# A minibinder for the aspartate carbamoyltransferase regulatory chain

The target is the regulatory chain of a bacterial aspartate carbamoyltransferase.

Target sequence: MTSANMLLIPKIENGIVIDHIPAGLGSEILHILSCHPELAGTPITFGLNYQSRRLGRKDLIKLQITDLPPRFLSHLSIIAPGVTVKCIKDFKVDRKIVLDPPEIIEGILTCPNPNCVTNFERHVKTSFHCMEKSPISFRCNFCERLFAVDELEPTLQPREPA

Starting binder sequence: GEVVDLKPHIELLLNILRIMPGVQFIDPPLYDKNGKRLVIRILKTEYVDGKLHIELNVLDAETGEVVESQTIN

Folding the sequences together gives this model.
């Protein structure tokens, strides 16, 4: 047990901090983490409901790992735009990324339109174009329908199909 | 006696630990009767007869001193 700088959440020497998580979204991020078996033994600290003057409350997650899986980062960028990912080395922020959805998202979502060809043809990867950022919306590049994030979040594929 | 009433947080703790049983610290807004900020350290998470058993310490958030130890079933 460290003594001099015992904080609400222990500092990590080397790892990843997922910061500025809107309060309540932290448990959803934990769900996504649990779908990545390479993270199963990682020590995790979950901070809930920290004060934020503008948004009210924030969550925070610390992971004692060197790198996040790229598929996990892609999932986060869709469901949690504006969240900060900090890489910590020797107790200091080494690198900082603010998440934003990519312009085109392929192969990690399923189209919510049941009549979309991507739901009938297994060899066809889904493709979505990020359209608006206030609020964020996505157009399926096959059926051309627009979807909000909350319509697409349940379609995220936590692991790569065989 | 109990310094802190965890009843309002029990379901939250269970939901978190069912998702990720490896979580080691949970920092909800938790205060003692004097307004001192507290934090939860998870010592052990295991399943017994399909139910989650949790051993935890409630810590003073500033000093890290153990204020209370509790078991949730």
């Amino acid at each position: 047990m460290t003594s001099a700088n015992m904080l609400l959440i222990p500092k990590i020497e080397n790892g990843i901090v997922i910061d500025h998580i809107p309060a309540g979204l932290g448990s959803e991020i934990l769900h996504i983490l649990s779908c990545h078996p390479e993270l199963a033994g990682t020590p995790i600290t979950f901070g809930l409901n920290y004060q934020s003057r503008r948004l009210g409350r924030k969550d925070l997650i610390k992971l004692q790992i060197t790198d996040l899986p790229p598929r996990f980062l892609s999932h986060l960028s869709i469901i949690a735009p504006g969240v900060t990912v900090k890489c910590i080395k020797d107790f200091k922020v080494d690198r900082k990324i603010v998440l934003d959805p990519p312009e085109i998202i392929e192969g990690i979502l399923t189209c919510p339109n049941p009549n979309c060809v991507t739901n009938f043809e297994r060899h066809v990867k889904t493709s979505f174009h990020c359209m608006e950022k206030s609020p964020i919306s996505f157009r399926c590049n096959f059926c051309e329908r627009l979807f909000a994030v909350d319509e697409l979040e349940p379609t995220l594929q936590p692991r790569e199909p065989a | 006696g109990e310094v802190v009433d965890l009843k309002p947080h029990i379901e939250l703790l269970l939901n978190i630990l069912r998702i990720m049983p490896g979580v080691q610290f949970i920092d909800p807004p938790l205060y003692d009767k004097n307004g001192k900020r507290l934090v939860i350290r998870i010592l052990k998470t295991e399943y017994v007869d399909g139910k989650l058993h949790i051993e935890l310490n409630v810590l003073d958030a500033e000093t890290g001193e153990v204020v209370e130890s509790q078991t949730i079933n």

All structures and outcomes here are computed predictions, and none has been confirmed by experiment.

## Phenylalanine 25 to asparagine, histidine 53 to phenylalanine

Phe25 lies in the binder's first strand and His53 in its third. The starting design, which serves as the reference, cannot be placed reliably on the target, so their contacts are unknown. The mutations seem not to matter for predicted binding and are dropped. Asn25 does hydrogen-bond to target Thr45 and pair its backbone with Phe46, while Phe53 finds no lasting partner.

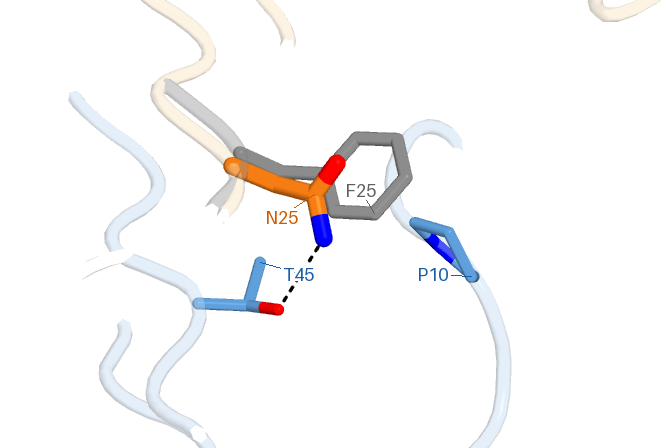
Phenylalanine 25 to asparagine near target Pro10 and Thr45, with the old side chain gray, the new one orange and target residues blue. Each close-up shows one of several predicted models, with close polar atoms joined by dashes; a bond that most other predictions lack is treated as absent in the text.

## Proline 29 to methionine

Binder Pro29 sits farther along the first strand, its contacts likewise undefined. The predicted outcome is a gain of affinity, and this variant becomes the reference. Met29 rests against target Tyr50. Replacing proline frees a backbone NH and supplies a longer nonpolar side chain, either of which may help the strand dock.

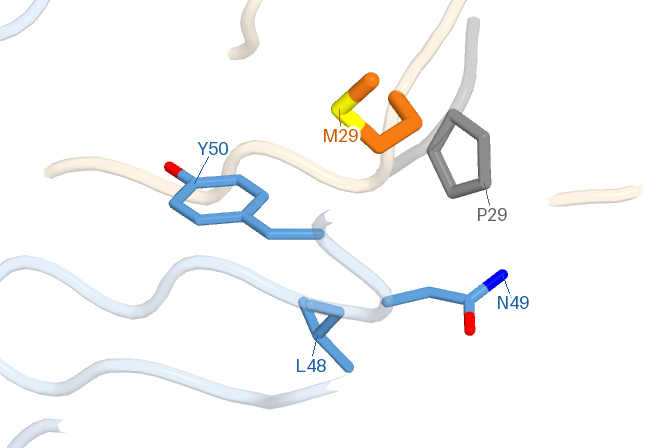
Proline 29 to methionine beside target Leu48, Asn49 and Tyr50.

## Phenylalanine 25 to threonine, aspartate 27 to glycine

Binder Phe25 covers target Ile9, Pro10 and Thr45 and pairs with the Phe46 backbone. Binder Asp27 makes backbone hydrogen bonds with target Phe46 and Leu48 and also bonds to Tyr50. This variant is predicted to bind far more weakly than the reference, which stays. No reliable pose remains, plausibly because threonine covers less nonpolar surface and glycine loosens the strand.

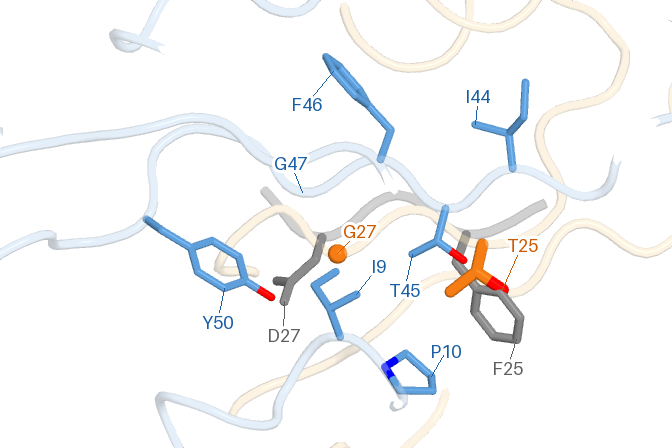
Phenylalanine 25 to threonine and aspartate 27 to glycine near target Ile9, Pro10, Phe46 and Tyr50.

## Glutamine 24 to tryptophan, glutamate 62 to lysine

In the binder's loops, Gln24 touches target Pro43 and pairs with the Ile44 backbone, while Glu62 grazes target Met6. The pair appears to leave computed binding unchanged and is not kept. Trp24 retains both contacts, Lys62 makes none consistently, and binder Ile16 loses target Leu48. Position 24 may work mainly through its backbone.

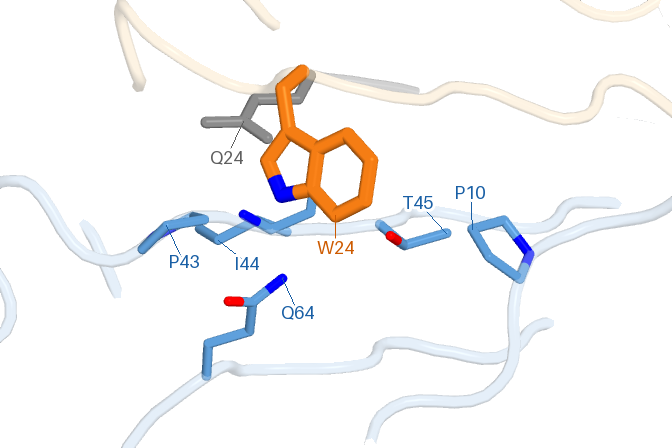
Glutamine 24 to tryptophan beside target Pro43, Ile44 and Thr45.

## Isoleucine 19 to glutamine, aspartate 27 to methionine

Ile19, in the binder's helix, leans on target Leu30 and His31, while binder Asp27 holds target Phe46, Leu48 and Tyr50. The prediction is a loss of affinity, so the reference stands. Docking becomes uncertain. Either making a nonpolar contact polar or removing the carboxylate near Tyr50 could be responsible.

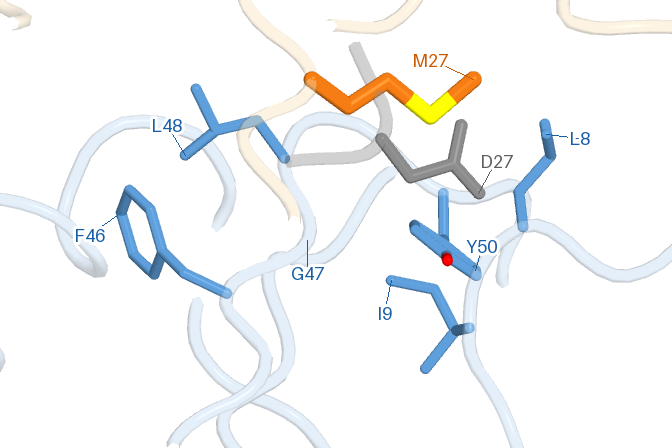
Aspartate 27 to methionine near target Phe46, Leu48 and Tyr50.

## Isoleucine 19 to tyrosine, methionine 20 to alanine, aspartate 60 to glutamate

Binder Ile19 meets target Leu30 and His31, and Met20, in the following loop, meets target Leu30, Ser34 and Ile44. Asp60, in the third strand, has no regular partner. Against the reference, this variant is a weaker predicted binder and is discarded. Its placement is unresolved; tyrosine may crowd the target helix, or alanine may leave a gap.

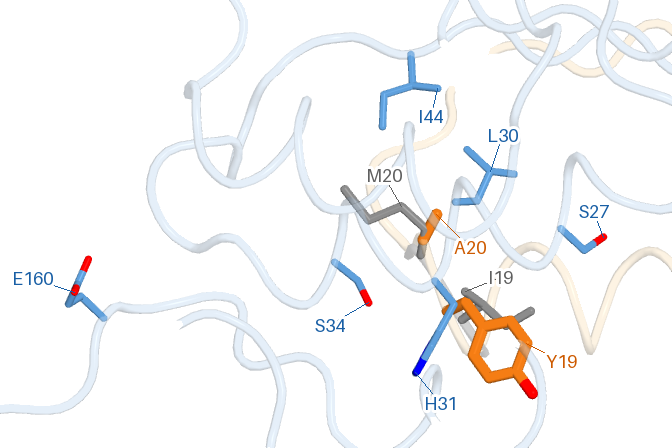
Isoleucine 19 to tyrosine and methionine 20 to alanine near target Leu30, His31, Ser34 and Ile44.

## Methionine 20 to histidine, phenylalanine 25 to tyrosine

Binder Met20 touches target Leu30, Ser34 and Ile44, and binder Phe25 lies over target Ile9, Pro10 and Thr45. These mutations seem to help predicted binding, and both enter the reference. His20 exchanges Leu30 for target Leu33. Tyr25 preserves the ring's contacts and adds backbone pairing with Ile44. More extensive pairing may explain the gain, though neither mutation is tested alone.

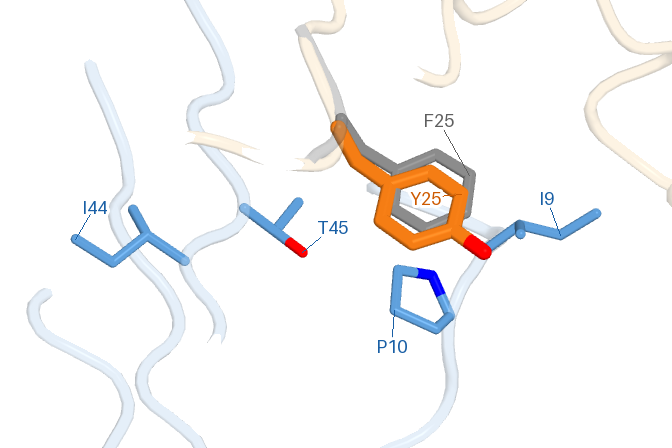
Phenylalanine 25 to tyrosine among target Ile9, Pro10, Ile44 and Thr45.

## Isoleucine 16 to leucine, tyrosine 31 to arginine

The binder's helical Ile16 sits against target Phe46 and Leu48, while its first-strand Tyr31 has no consistent contact. A loss of affinity is predicted, and neither mutation is kept. Leu16 trades Leu48 for target Leu30, and Arg31 stays unengaged. These contacts explain little, since position 16 lost Leu48 earlier without penalty.

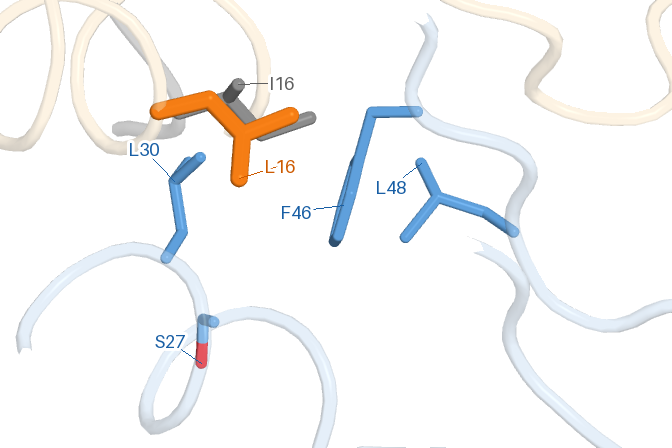
Isoleucine 16 to leucine near target Leu30, Phe46 and Leu48.

## Aspartate 27 to glutamate, glycine 35 to tryptophan

Binder Asp27 now touches target Leu7 as well as Phe46, Leu48 and Tyr50. Gly35, in the binder's second strand, has no stable target contact. The variant is modelled as a far weaker binder than the reference and is set aside. It has no dependable pose. Glutamate may reach too far, or tryptophan may strain a backbone conformation suited to glycine.

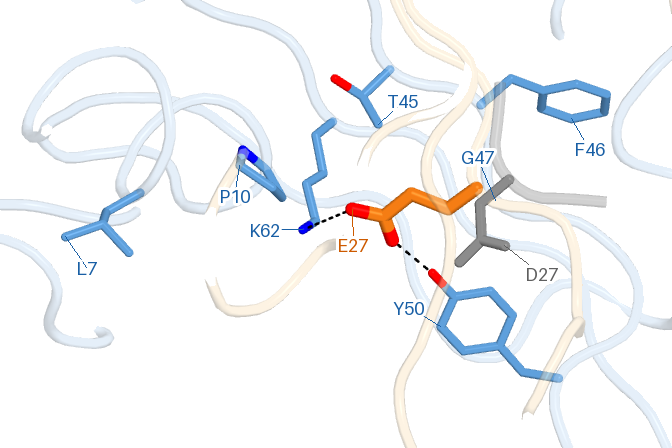
Aspartate 27 to glutamate near target Leu7, Phe46 and Tyr50.

## Leucine 12 to isoleucine, proline 28 to lysine

Leu12 of the binder's helix presses on target Leu48, which first-strand Pro28 only brushes. The pair seems to help predicted binding greatly and gives the new reference. The binder shifts: Lys28 lies against target Leu48 and Asn49, while Ile12 hardly reaches Leu48. Binder Gly22 gains backbone pairing with target Ile44, binder Ile26 meets target Phe46, and binder Ile19 leaves the target helix. Removing proline may let the strand settle better, although a contribution from Ile12 cannot be excluded.

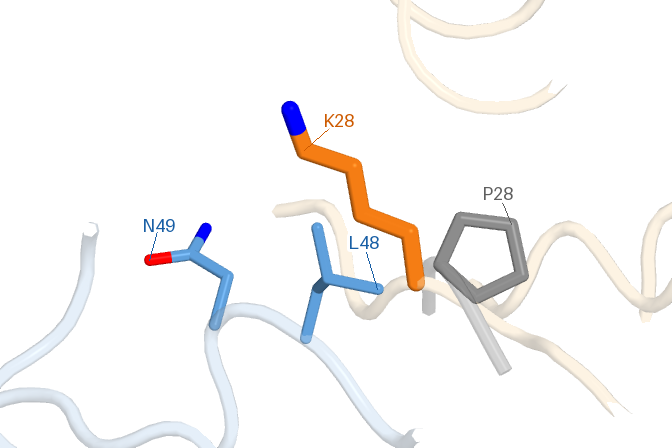
Proline 28 to lysine beside target Leu48 and Asn49.

## Glutamine 24 to histidine, tyrosine 25 to leucine, lysine 28 to methionine

Binder Gln24 engages target Pro43 and Ile44. Binder Tyr25 covers target Pro10 and Thr45 and pairs with Ile44 and Phe46, while binder Lys28 touches target Leu48 and Asn49. The predicted outcome is a large loss of affinity, and the reference stays.

In a shifted pose, His24 additionally reaches target Gly41 and Thr42, Leu25 touches Ile44 and Phe46 without backbone pairing, and Met28 moves to Phe46. Binder Gly22 also loses its pairing. The new contacts apparently cannot compensate for a displaced strand.

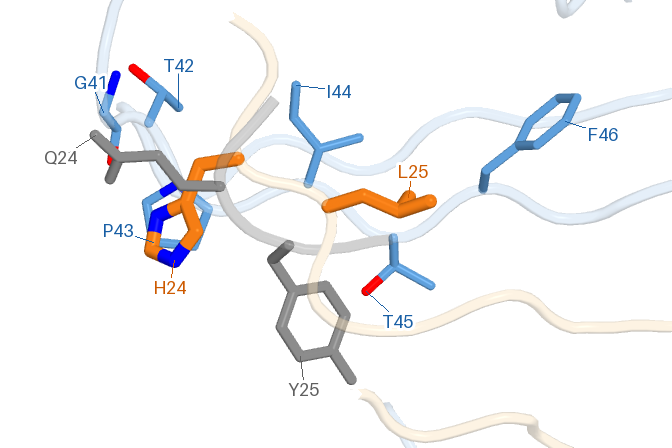
Glutamine 24 to histidine and tyrosine 25 to leucine along target Gly41 to Phe46, with the old binder laid onto the new pose.

## Lysine 28 to leucine

Binder Lys28, which spans target Leu48 and Asn49, changes alone. This variant is expected to bind far more weakly than the reference and is dropped. Leu28 keeps only Leu48. Binder Tyr31 loses a hydrogen bond to the Asn49 backbone, and binder Tyr25 its pairing with target Ile44, despite new contacts from binder Ile19 and His20. Simply lacking proline is therefore insufficient here. Lysine's flexible stem and charged tip probably suit this partly polar site better than a branched hydrocarbon.

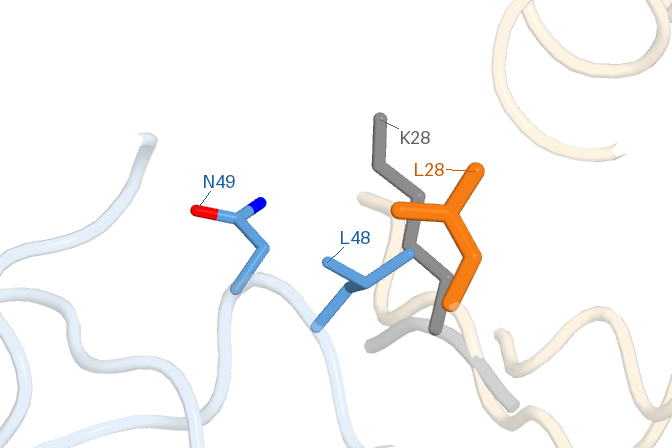
Lysine 28 to leucine beside target Leu48 and Asn49.

## Leucine 14 to tyrosine, methionine 29 to tryptophan, asparagine 34 to aspartate

Binder Met29 rests on target Tyr50 and bonds through its backbone to Leu48 and Asn49. The binder's helical Leu14 and loop residue Asn34 lack steady partners. The mutations appear to help computed binding, and all join the reference. Trp29 keeps methionine's contacts, Tyr14 and Asp34 remain unengaged, and binder Arg41 gains hydrogen bonds to the backbone of target Met6 and Leu7. The broad indole may fit Tyr50 better, but its share of the gain is not isolated.

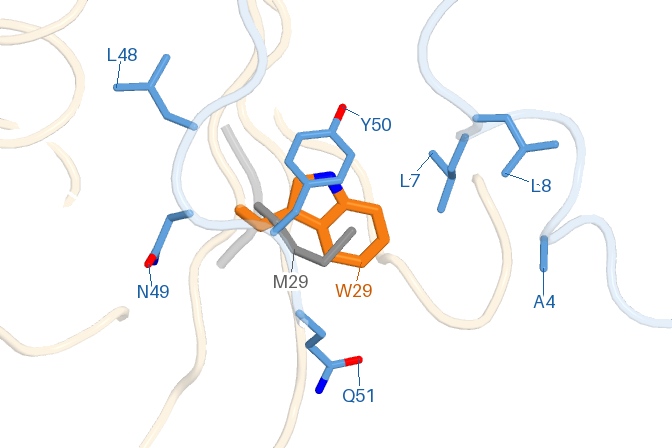
Methionine 29 to tryptophan near target Leu7, Leu48, Asn49 and Tyr50.

## Glycine 22 to tyrosine, lysine 28 to isoleucine, alanine 61 to tryptophan

In the binder's loops, Gly22 pairs with target Ile44 and Ala61 skims target Leu7; binder Lys28 touches target Leu48. Predicted affinity falls sharply, and the reference is retained. No trustworthy pose emerges. Isoleucine may repeat leucine's problem at position 28, though either new ring could also interfere.

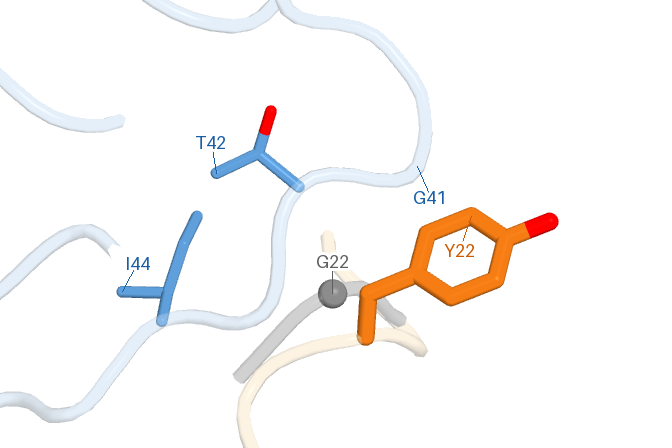
Glycine 22 to tyrosine near target Gly41, Thr42 and Ile44.

## Tyrosine 25 to lysine, arginine 41 to glutamate, aspartate 60 to tyrosine

Binder Tyr25 covers target Ile9, Pro10 and Thr45. Arg41, in the binder's second strand, bonds to the backbone of target Met6 and Leu7, and binder Asp60 grazes Leu7. Relative to the reference, this is a far weaker predicted binder, and it is discarded.

The pose moves. Lys25 keeps its backbone pairing but loses Ile9 and Pro10, while Glu41 and Tyr60 hold nothing steadily. Likely causes are the missing ring and glutamate's inability to donate hydrogen bonds to backbone carbonyls.

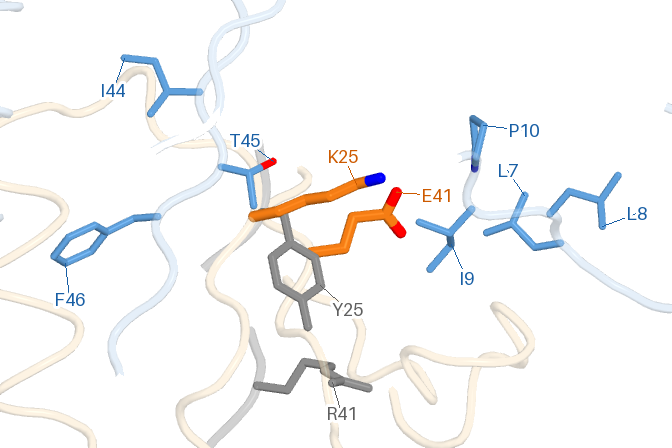
Tyrosine 25 to lysine and arginine 41 to glutamate near target Leu7, Ile9, Pro10 and Thr45.

## Aspartate 27 to glutamate, alanine 61 to isoleucine

Binder Asp27 bonds to target Phe46, Leu48 and Tyr50, and binder Ala61 just reaches target Leu7. The pair seems to make no difference to predicted binding and is not adopted. Glu27 reproduces aspartate's contacts, Ile61 brushes target Met6, and binder Trp29 gains target Gln51. Glutamate can thus fit, which casts suspicion on glycine 35 to tryptophan in the earlier loss, although the reference has since changed.

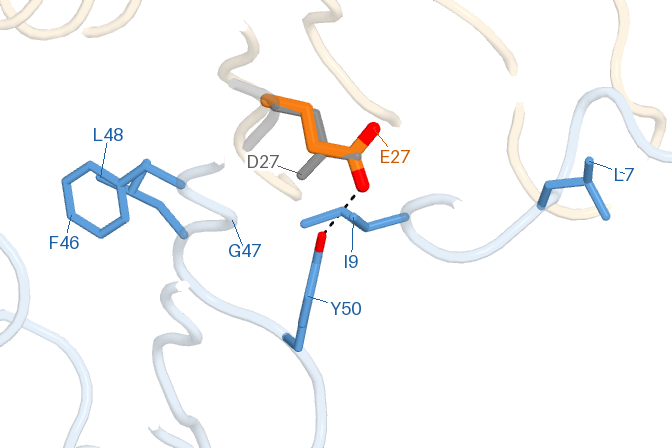
Aspartate 27 to glutamate beside target Phe46, Leu48 and Tyr50.

## Tyrosine 25 to isoleucine, arginine 37 to lysine, arginine 41 to glutamate

Binder Tyr25 lies on target Ile9, Pro10 and Thr45. From the binder's second strand, Arg37 hydrogen-bonds to target Gln51, and Arg41 to target Met6 and Leu7. The predicted outcome is a large loss of affinity, leaving the reference unchanged. The variant cannot be placed with confidence. Removing the ring together with Arg41 again looks costly, though Lys37 may contribute.

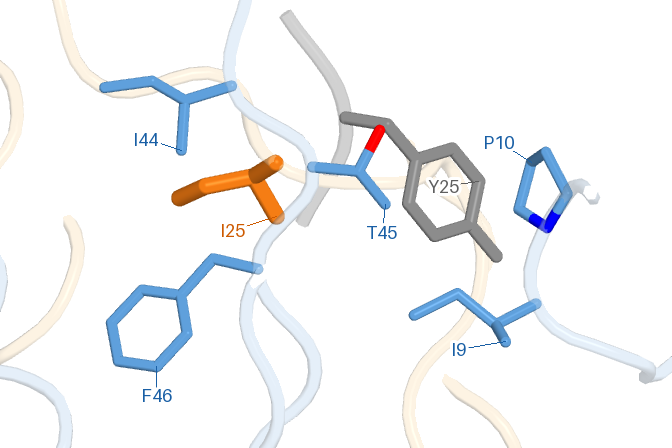
Tyrosine 25 to isoleucine near target Ile9, Pro10 and Thr45, with the variant laid onto the earlier design's pose.

## The resulting design

The best design overall is the reference established by leucine 14 to tyrosine, methionine 29 to tryptophan and asparagine 34 to aspartate. It also carries Ile12, His20, Tyr25 and Lys28, and is predicted to bind far better than the start.

Final binder sequence: GEVVDLKPHIEILYNILRIHPGVQYIDKWLYDKDGKRLVIRILKTEYVDGKLHIELNVLDAETGEVVESQTIN

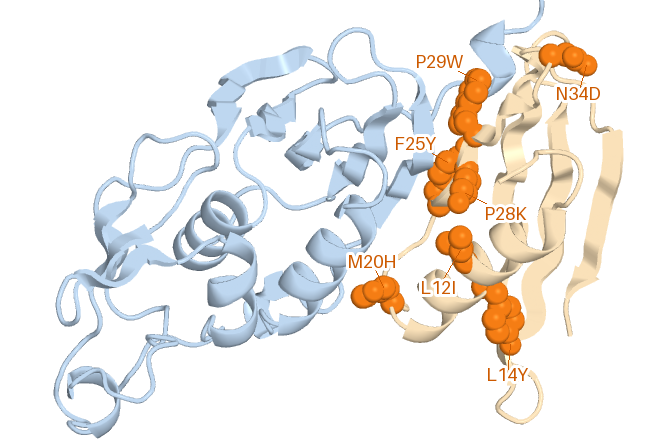
The final complex, with the target pale blue, the binder pale orange and side chains that differ from the start as orange spheres.

## What the target wants from a binder

The predictions favor a binder whose residues 22 to 29 pair, backbone to backbone, with the target strand from Ile44 to Leu48. Along this segment they favor an aromatic ring at 25 over target Ile9, Pro10 and Thr45, an acidic residue at 27 beside target Tyr50, lysine at 28 against target Leu48, and a large nonpolar side chain at 29 on Tyr50. Binder Ile16 and Ile26 add nonpolar contact with target Phe46, while binder Tyr31, Arg37 and Arg41 supply flanking hydrogen bonds.

The predictions argue against proline at 28 or 29, aliphatic replacements for Lys28, and loss of the ring at 25, the carboxylate at 27 or the arginine at 41. Only positions 28 and 29 are tested alone, so the other preferences are inferences from combined mutations.